Substitutions in a nanobody against Mobile mystery protein B

The nanobody covered a surface of Mobile mystery protein B, from unclassified Acidobacteriota, made of arginine-bearing helices and nearby loops, with aliphatic side chains lying among the charged and polar ones. All structures and binding effects described here were predicted by computation, and none was measured in an experiment.

Target sequence: MNFILNHKLADGNSPIRRKEAEQVIPRISTMGELNEYEALNILQAREWAFSSRTMTSTNPLDEFYVRTLHSKMFDQVWKWTGKYRTNELNIGCDPAEIVQRIPQLLANAKYWLDHKTFPIDECMIRFHHQLVSKIHPFANGNGRHARMITDVIAVKHGQAEFSWGAGANLVTEARARAAYLAALRALDANENDVKSLLEFARS

Starting nanobody: QLQLVESGGGLVQAGGSMRLSCAASGTISAYIMGWHRQAPGKQRELVAKIIGDSTTYDDSVKGRFTISRDNTKNTVYLQMNSLKVEDTAVYYCAADDLDKGYWFYWGQGTQVTVSS

Computed backbone of the complex, before any changes:
């Protein structure tokens, strides 16, 4: 059925390009439905990522983990999951640079953590910012992916998960999203201005 | 759900100026905001975008167009100066979030016609 291709979605009057609609696995008619399917898939991915077996047998600073987590989060919703984007987006690096930049970021984050280059939460928050804002490696889901992988890294280092705005739903709560975006932009503008993002993440 | 409504389009003489407005139903600082345009027979193209205080422009409009926003009014503006006939198009306001990575919310568009 080509409902998505032939109709604006009920919420927000957003046209989905035909190619993007062809990549959605479940039948949907609204962006709210798409978000709900993604939320269910993400819950399953969380169970996998925080399971005792996964936590003891995998390394979240490994490139295969980065890609596998994204697939686990979205593979019941999108056909392209776990693959780096090939197109330019509004944020992030040139798609051709992703294959080089991801291993570099992972190596840098390992170095920061191993050598205590920054306080431990700051190491993880700087990793998060680089992943979601500077690289933005996937066609969709980068924010939720980057938050989950950062939480996995935190737990593996004996730290509590981040709260990301007092447990706010960053998909549905506009004020929390605005605070998150503002904090990312502050760090974009000044590499020393990590405080806003760190406070948001631990609030 | 973010709703976007453009206004300010119309007929203007070449060399003239016009200001478009995009009123949003919610907090625009939570999004990447942008203006696109679609001329007859052409593909829709990004004209300008704003992320925080950072702005980006298509080469064809640099120096002539300015995107800005007023977060207290949840409104995005496009100031268009030194207008040319080739600027004739339907102009769309759009918003993108970090998780989607593409222009997810769109207005209905406003027609700008530049006459010689």
């Amino acid at each position: 059925m080509n409902f998505i291709l032939n109709h604006k979605l009920a919420d927000g009057n957003s046209p989905i390009r035909r190619k993007e609609a062809e990549q959605v696995i479940p039948r949907i008619s609204t962006m709210g439905e798409l978000n709900e399917y993604e939320a269910l898939n993400i819950l399953q991915a969380r169970e996998w990522a925080f399971s005792s077996r996964t936590m003891t047998s995998t390394n979240p600073l490994d490139e295969f983990y980065v890609r596998t987590l994204h697939s686990k989060m979205f593979d019941q919703v999108w056909k392209w999951t776990g693959k780096y984007r090939t197109n330019e987006l509004n944020i992030g690096c040139d798609p051709a640079e992703i294959v080089q930049r991801i291993p570099q970021l992972l190596a840098n984050a390992k170095y920061w953590l191993d050598h205590k280059t920054f306080p431990i939460d700051e190491c993880m928050i700087r990793f998060h910012h680089q992943l979601v804002s500077k690289i933005h490696p996937f066609a969709n889901g980068n924010g939720r992916h980057a938050r989950m992988i950062t939480d996995v890294i935190a737990v593996k280092h004996g730290q509590a998960e981040f709260s990301w705005g007092a447990g706010a739903n960053l998909v549905t709560e506009a004020r929390a999203r605005a605070a998150y975006l503002a904090a990312l932009r502050a760090l974009d503008a000044n590499e020393n201005d990590v405080k806003s993002l760190l406070e948001f993440a631990r609030s | 759900q973010l709703q976007l409504v453009e206004s300010g389009g119309g007929l203007v003489q070449a060399g003239g100026s016009m200001r478009l407005s995009c009123a949003a139903s919610g907090t625009i600082s939570a999004y990447i905001m942008g203006w696109h345009r679609q001329a007859p027979g052409k593909q829709r193209e990004l004209v300008a975008k704003i992320i925080g205080d950072s702005t980006t422009y298509d080469d064809s409009v640099k120096g002539r167009f300015t995107i800005s926003r007023d977060n207290t009014k949840n409104t995005v503006y496009l100031q268009m100066n030194s207008l040319k006939v080739e600027d004739t198009a339907v102009y769309y306001c759009a918003a993108d979030d970090l998780d989607k990575g593409y222009w997810f919310y769109w207005g209905q568009g406003t027609q700008v016609t530049v006459s010689s």

Numbering is sequential along each chain and follows no antibody scheme. At the start, the binder's CDR3 formed salt bridges with target Glu38, Arg147 and Arg177, while binder Ile32, Lys49, Asp96 and Trp103 gathered around target Asn90. Each mutant was compared with its parent, the best design up to that point.

The first mutant changed binder Gly52 to Trp, Asp97 to Gln and Lys100 to Asn. Gly52 had no steady contact, Asp97 formed a salt bridge with target Arg177, and Lys100 bonded to target Asn35 and Glu38 while lying near the like charge of Arg144. The predicted effect was positive, and this became the parent. In a shifted pose, Trp52 lay against target Ala182 and Arg185, Gln97 hydrogen-bonded to the backbone of target Val171, and the Asn100 backbone bonded to target Asn140. Added packing and less charge repulsion may both have helped, but their contributions could not be separated.

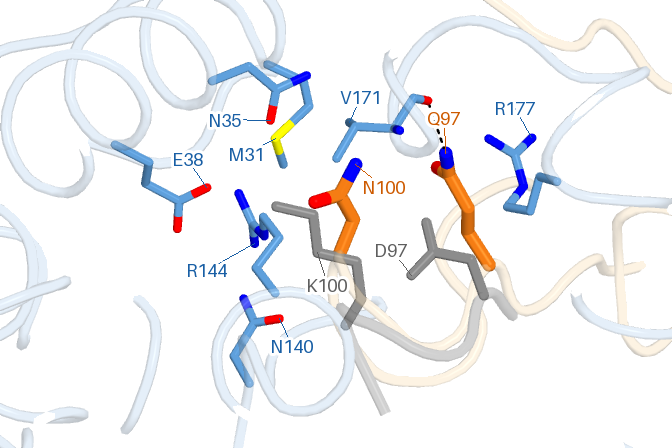
Lys100 to Asn and Asp97 to Gln near target Glu38, Asn140, Arg144 and Arg177, with old side chains gray, new ones orange and target residues blue. In every panel, a dashed line is a polar contact in that particular model; some don't hold up in repeat predictions, and the text doesn't count them.

Next came Asp99 to Thr and Tyr102 to Trp, both in CDR3. Asp99 paired with target Arg147 and hydrogen-bonded to Gly143 and Arg144, while Tyr102 rested on target Leu89 and Asn90. The calculation strongly disfavored this mutant and gave it no reliable pose. Losing a carboxylate beside an arginine was a plausible cause, although the larger ring at 102 could also have interfered.

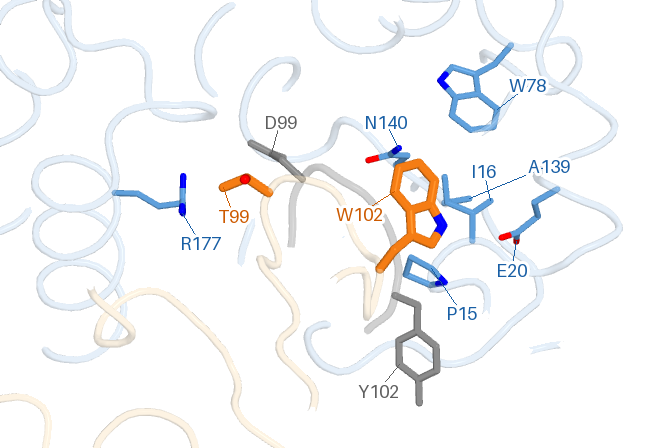
Tyr102 to Trp and Asp99 to Thr, overlaid on the parent's pose, with target Pro15, Trp78, Asn140 and Arg177.

The third mutant combined Ser29 to Gly, Gln97 to Leu and Phe104 to Leu. Ser29, in CDR1, grazed target Ala178 and Leu181, Gln97 contacted target Val171 and Arg177, and Phe104 sat against target Phe3, Pro15 and Met31. Predicted affinity was far lower, and the binder could not be placed with confidence. Leucine offers neither glutamine's side-chain hydrogen bond nor phenylalanine's broad face, and glycine loosens a loop, so any of the three might have contributed.

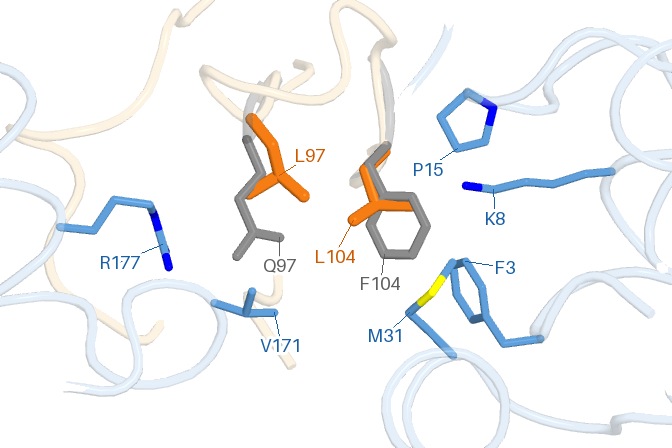
Phe104 to Leu and Gln97 to Leu, overlaid on the parent's pose, with target Phe3, Pro15, Met31, Val171 and Arg177.

Gly101 to Leu, Tyr102 to Leu and Phe104 to Ala were then tried together. Gly101 lightly touched target Pro15 and Asn140, Tyr102 covered target Leu89 and Asn90, and Phe104 met the target patch around Met31. The predicted effect was strongly negative. No dependable complex emerged, perhaps because two aromatic contacts were removed at once, or because CDR3 needed glycine to take its shape.

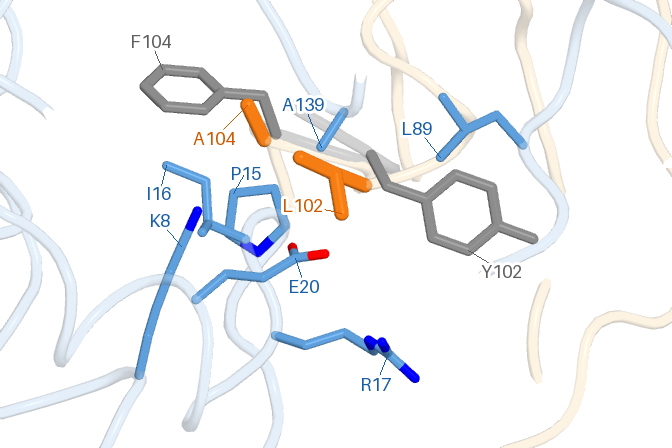
Tyr102 to Leu and Phe104 to Ala, overlaid on the parent's pose, with target Lys8, Pro15, Arg17 and Leu89.

Another mutant carried Ala30 to Gln, Asn100 to Met and Tyr102 to Ser. Ala30 nestled against target Ala174, Arg177 and Ala178, Asn100 made its backbone bond to target Asn140, and Tyr102 lay on target Leu89 and Asn90. This was expected to be a much weaker binder, and its pose was uncertain. Glutamine may have crowded the target helix, and serine could hardly cover the surface that tyrosine had.

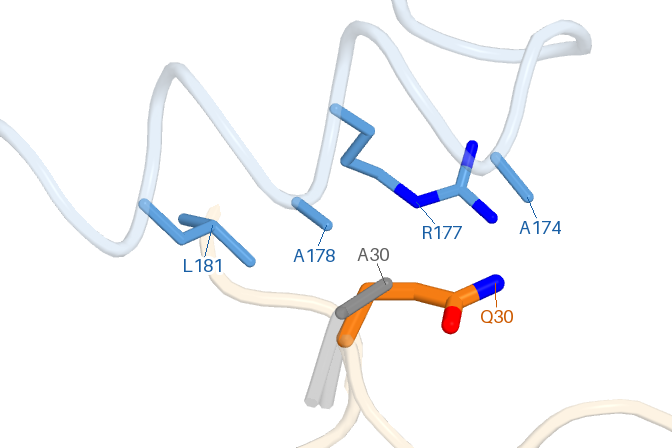
Ala30 to Gln beside target Ala174, Arg177, Ala178 and Leu181.

Asp99 to Glu was tested alone, at the position facing target Gly143, Arg144 and Arg147. Predicted affinity was higher, and the substitution was carried forward. Glu99 gave up the Gly143 contacts but kept the backbone bond to Arg144, formed salt bridges with both arginines and touched target Val171. The extra methylene probably let the same charge reach further across this basic site.

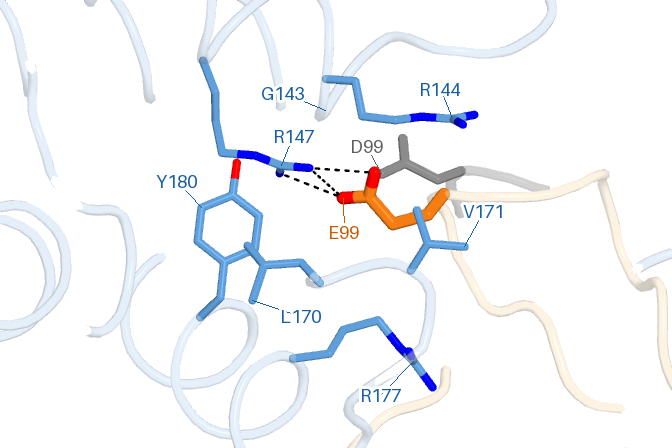
Asp99 to Glu among target Gly143, Arg144, Arg147 and Val171.

On that parent, Lys49 to Tyr was combined with Ser54 to Gln and Gln97 to Glu. In CDR2, Lys49 hydrogen-bonded to the backbone and side chain of target Asn90, and Ser54 to target Arg185. Gln97 bonded to the backbone of target Val171. The set was expected to reduce affinity greatly, and it yielded no trustworthy pose. Three hydrogen-bonding residues had changed together, so none could be singled out.

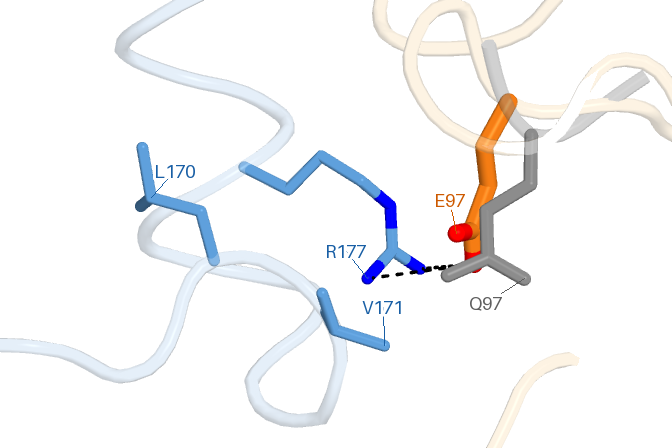
Gln97 to Glu near target Leu170, Val171 and Arg177.

Lys49 to His altered just one of those positions, the one bonded to target Asn90. It was heavily disfavored by the calculation, with no convincing placement of the binder. Histidine is shorter than lysine and mostly neutral, so it probably could not deliver a hydrogen-bond donor to the same spot.

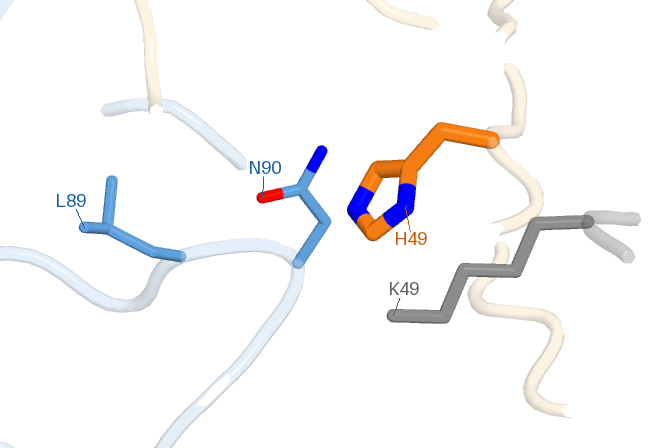
Lys49 to His beside target Leu89 and Asn90.

Ser29 to Arg replaced a residue that only brushed target Ala178 and Leu181. Predicted affinity was much lower, and no reliable pose was found. Serine's sparse contacts did not explain so large an effect, though a long, positive side chain may have been a poor match for an arginine-rich helix.

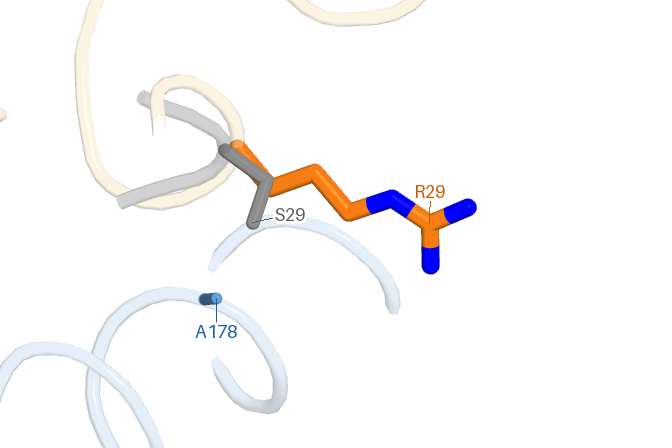
Ser29 to Arg next to target Ala178.

The tenth mutant joined Ser29 to Met, Ser54 to Tyr and Glu99 to Leu. The serines lay at the target helix, near Ala178 and Arg185 respectively, and Glu99 bridged target Arg144 and Arg147. The calculation disfavored it by a wide margin and left the pose unresolved. Leucine cannot form those salt bridges, which was a likely cost, but enlarging either serine may also have mattered.

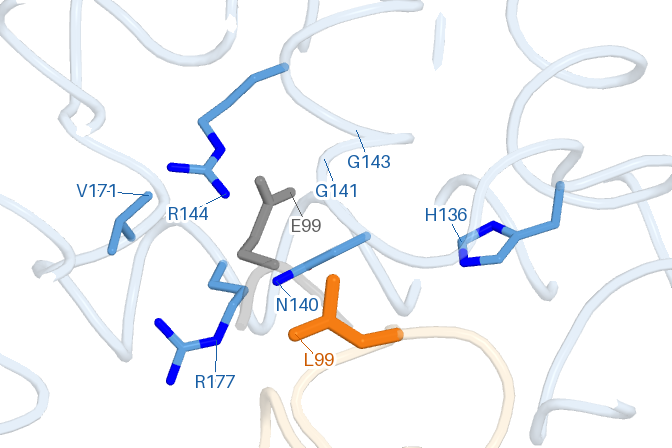
Glu99 to Leu, overlaid on the parent's pose, with target Gly143, Arg144, Val171 and Arg177.

Thr27 to Met was paired with Gln97 to Asp, a return to the starting residue. Thr27, in CDR1, scarcely reached target Ala174, and Gln97 contacted target Val171 and Arg177. The pair was expected to enhance affinity greatly and became the new parent. Met27 leaned on target Arg175, while Asp97 stayed against Arg177 without the Val171 bond. Elsewhere, binder Asn100 regained its backbone bond to target Asn140, Glu99 lost its salt bridge to target Arg144, and Phe104 lost a contact with target Ile16. Methionine's reach and an added negative charge near the arginines were both plausible benefits, although Asp97 showed no salt bridge here.

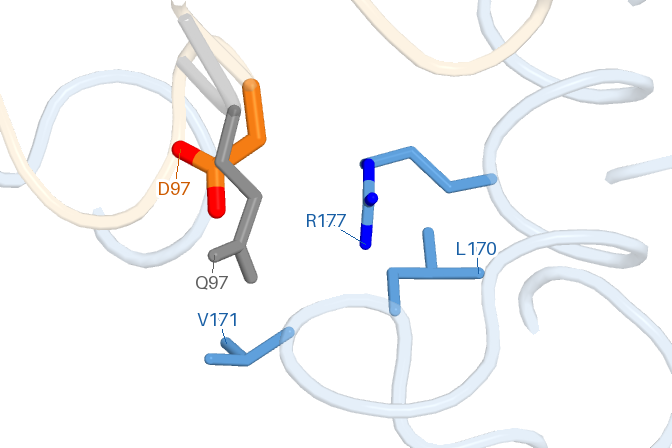
Gln97 to Asp near target Leu170, Val171 and Arg177.

Ala30 to Asn and Glu99 to Asp followed. Ala30 touched target Ala174 and Ala178 and bonded through its backbone to Arg177, while Glu99 engaged target Arg144, Arg147 and Val171. The predicted effect was large and negative, despite several new bonds. Asn30 bonded to the target helix backbone, and Asp99 bonded to target Gly141, Gly143 and Arg144 and paired with Arg147 and Arg177. However, the pose shifted, separating binder Tyr31 from target Arg177 and binder Trp52 from target Leu181. The new polar contacts apparently did not make up for the altered fit.

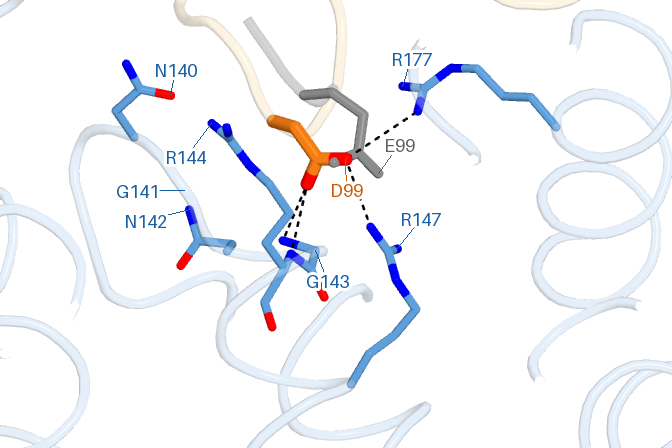
Glu99 to Asp among target Gly141, Gly143, Arg144, Arg147 and Arg177.

In CDR1, Met27 to Tyr and Ser29 to Tyr replaced residues that rested on target Arg175 and skimmed target Ala178, respectively. The result was expected to be a far weaker binder. Tyr27 spread over target Ala174, Arg175 and Ala178, Tyr29 gained nothing, and the pose moved, bringing framework Trp106 against target Lys8. The two rings may have been too bulky for the parent's orientation.

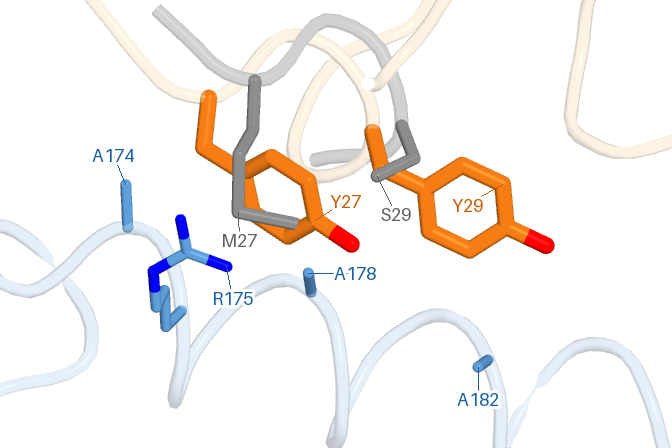
Met27 to Tyr and Ser29 to Tyr along target Ala174, Arg175, Ala178 and Ala182.

Trp103 to Tyr changed a CDR3 residue that lay against target Asn90 and made a backbone bond to target Arg17. Predicted affinity was lower. In a shifted pose, Tyr103 instead met target Met31, Leu34 and Trp78, while binder Tyr102 left target Leu89 and binder Asn100 lost its bond to target Asn140. The indole had probably helped hold CDR3 in place at Asn90.

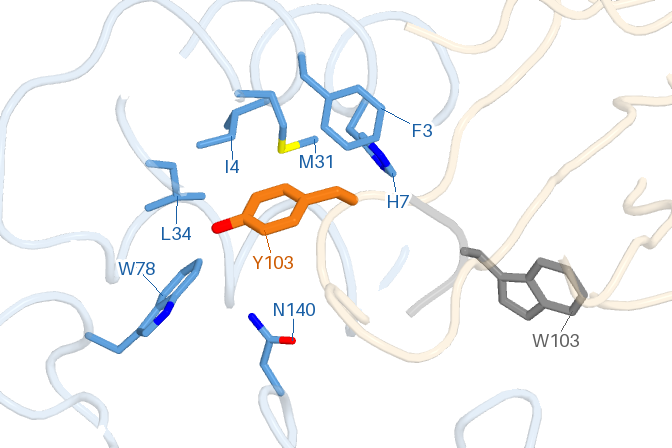
Trp103 to Tyr, with the parent overlaid on the new pose, near target Met31, Leu34 and Trp78.

Asn100 to Phe was made where the parent had only a backbone bond to target Asn140. The calculation strongly disfavored it. Phe100 kept that bond and added contacts with target Asn35 and Val171, and binder Glu99 recovered its salt bridge to target Arg144, so the contacts did not explain the result. A large nonpolar ring may have been costly in such polar surroundings.

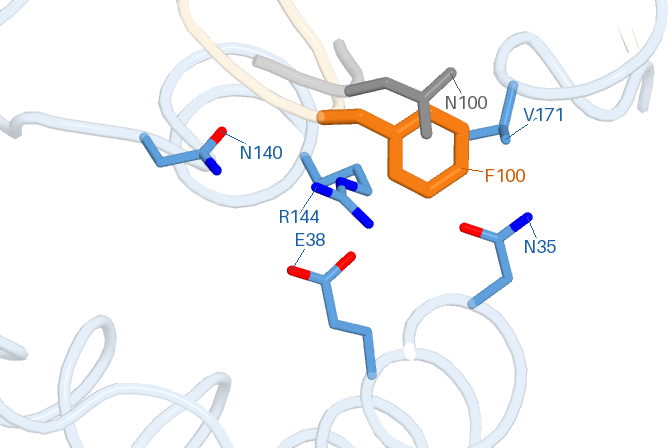
Asn100 to Phe among target Asn35, Glu38, Asn140, Arg144 and Val171.

Phe104 to Asp put a charge in place of the ring that touched target Met31. The substitution was expected to reduce affinity. Asp104 made only glancing contact with target Lys8 and Arg17, and binder Asn100 lost its bond to target Asn140. A new salt bridge from binder Asp53 to target Arg185 apparently did not offset that loss and the missing hydrophobic contact.

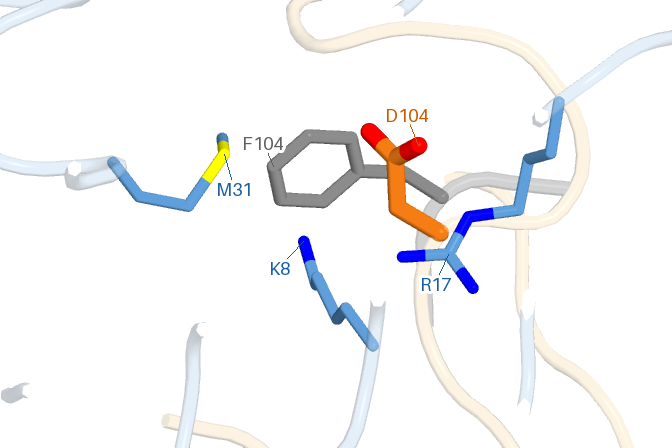
Phe104 to Asp near target Lys8, Arg17 and Met31.

The best design overall was the eleventh mutant, which differed from the start by Thr27 to Met, Gly52 to Trp, Asp99 to Glu and Lys100 to Asn. Its interface was modelled with confidence, and its predicted affinity was far higher than the starting nanobody's.

Final nanobody: QLQLVESGGGLVQAGGSMRLSCAASGMISAYIMGWHRQAPGKQRELVAKIIWDSTTYDDSVKGRFTISRDNTKNTVYLQMNSLKVEDTAVYYCAADDLENGYWFYWGQGTQVTVSS

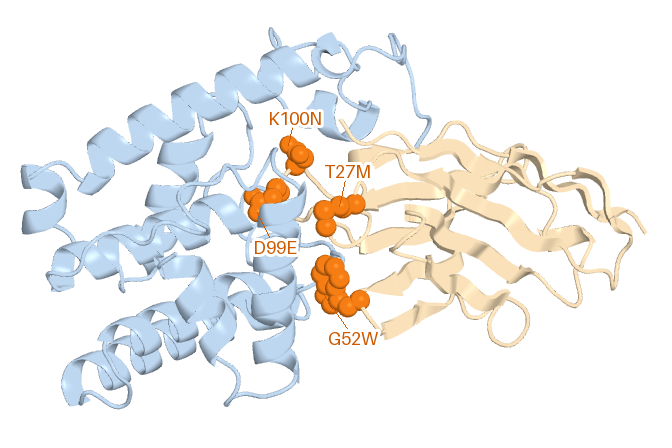
The whole final complex, with the target pale blue, the binder pale orange and side chains that differ from the start as orange spheres.

The predictions favored a binder that met this target's arginines with both acidic and packing side chains. Glu99, paired with target Arg147, was the only gain isolated by a single substitution. Met27 on target Arg175, Asp97 on Arg177, Trp52 on Leu181 and Arg185, and the small, neutral Asn100 were favored as parts of combinations. Around target Asn90, the calculation preferred the long donor Lys49 and the large aromatic Trp103, alongside Tyr102, which was never changed alone. Target Met31 was best served by the hydrophobic Phe104.

The changes to avoid, by the same predictions, were bulky residues at binder position 29, phenylalanine at 100, histidine at 49 and aspartate at 104. Combinations that enlarged Ala30 or removed the acid at 99 also fared poorly, and extra contacts alone were no assurance of higher predicted affinity.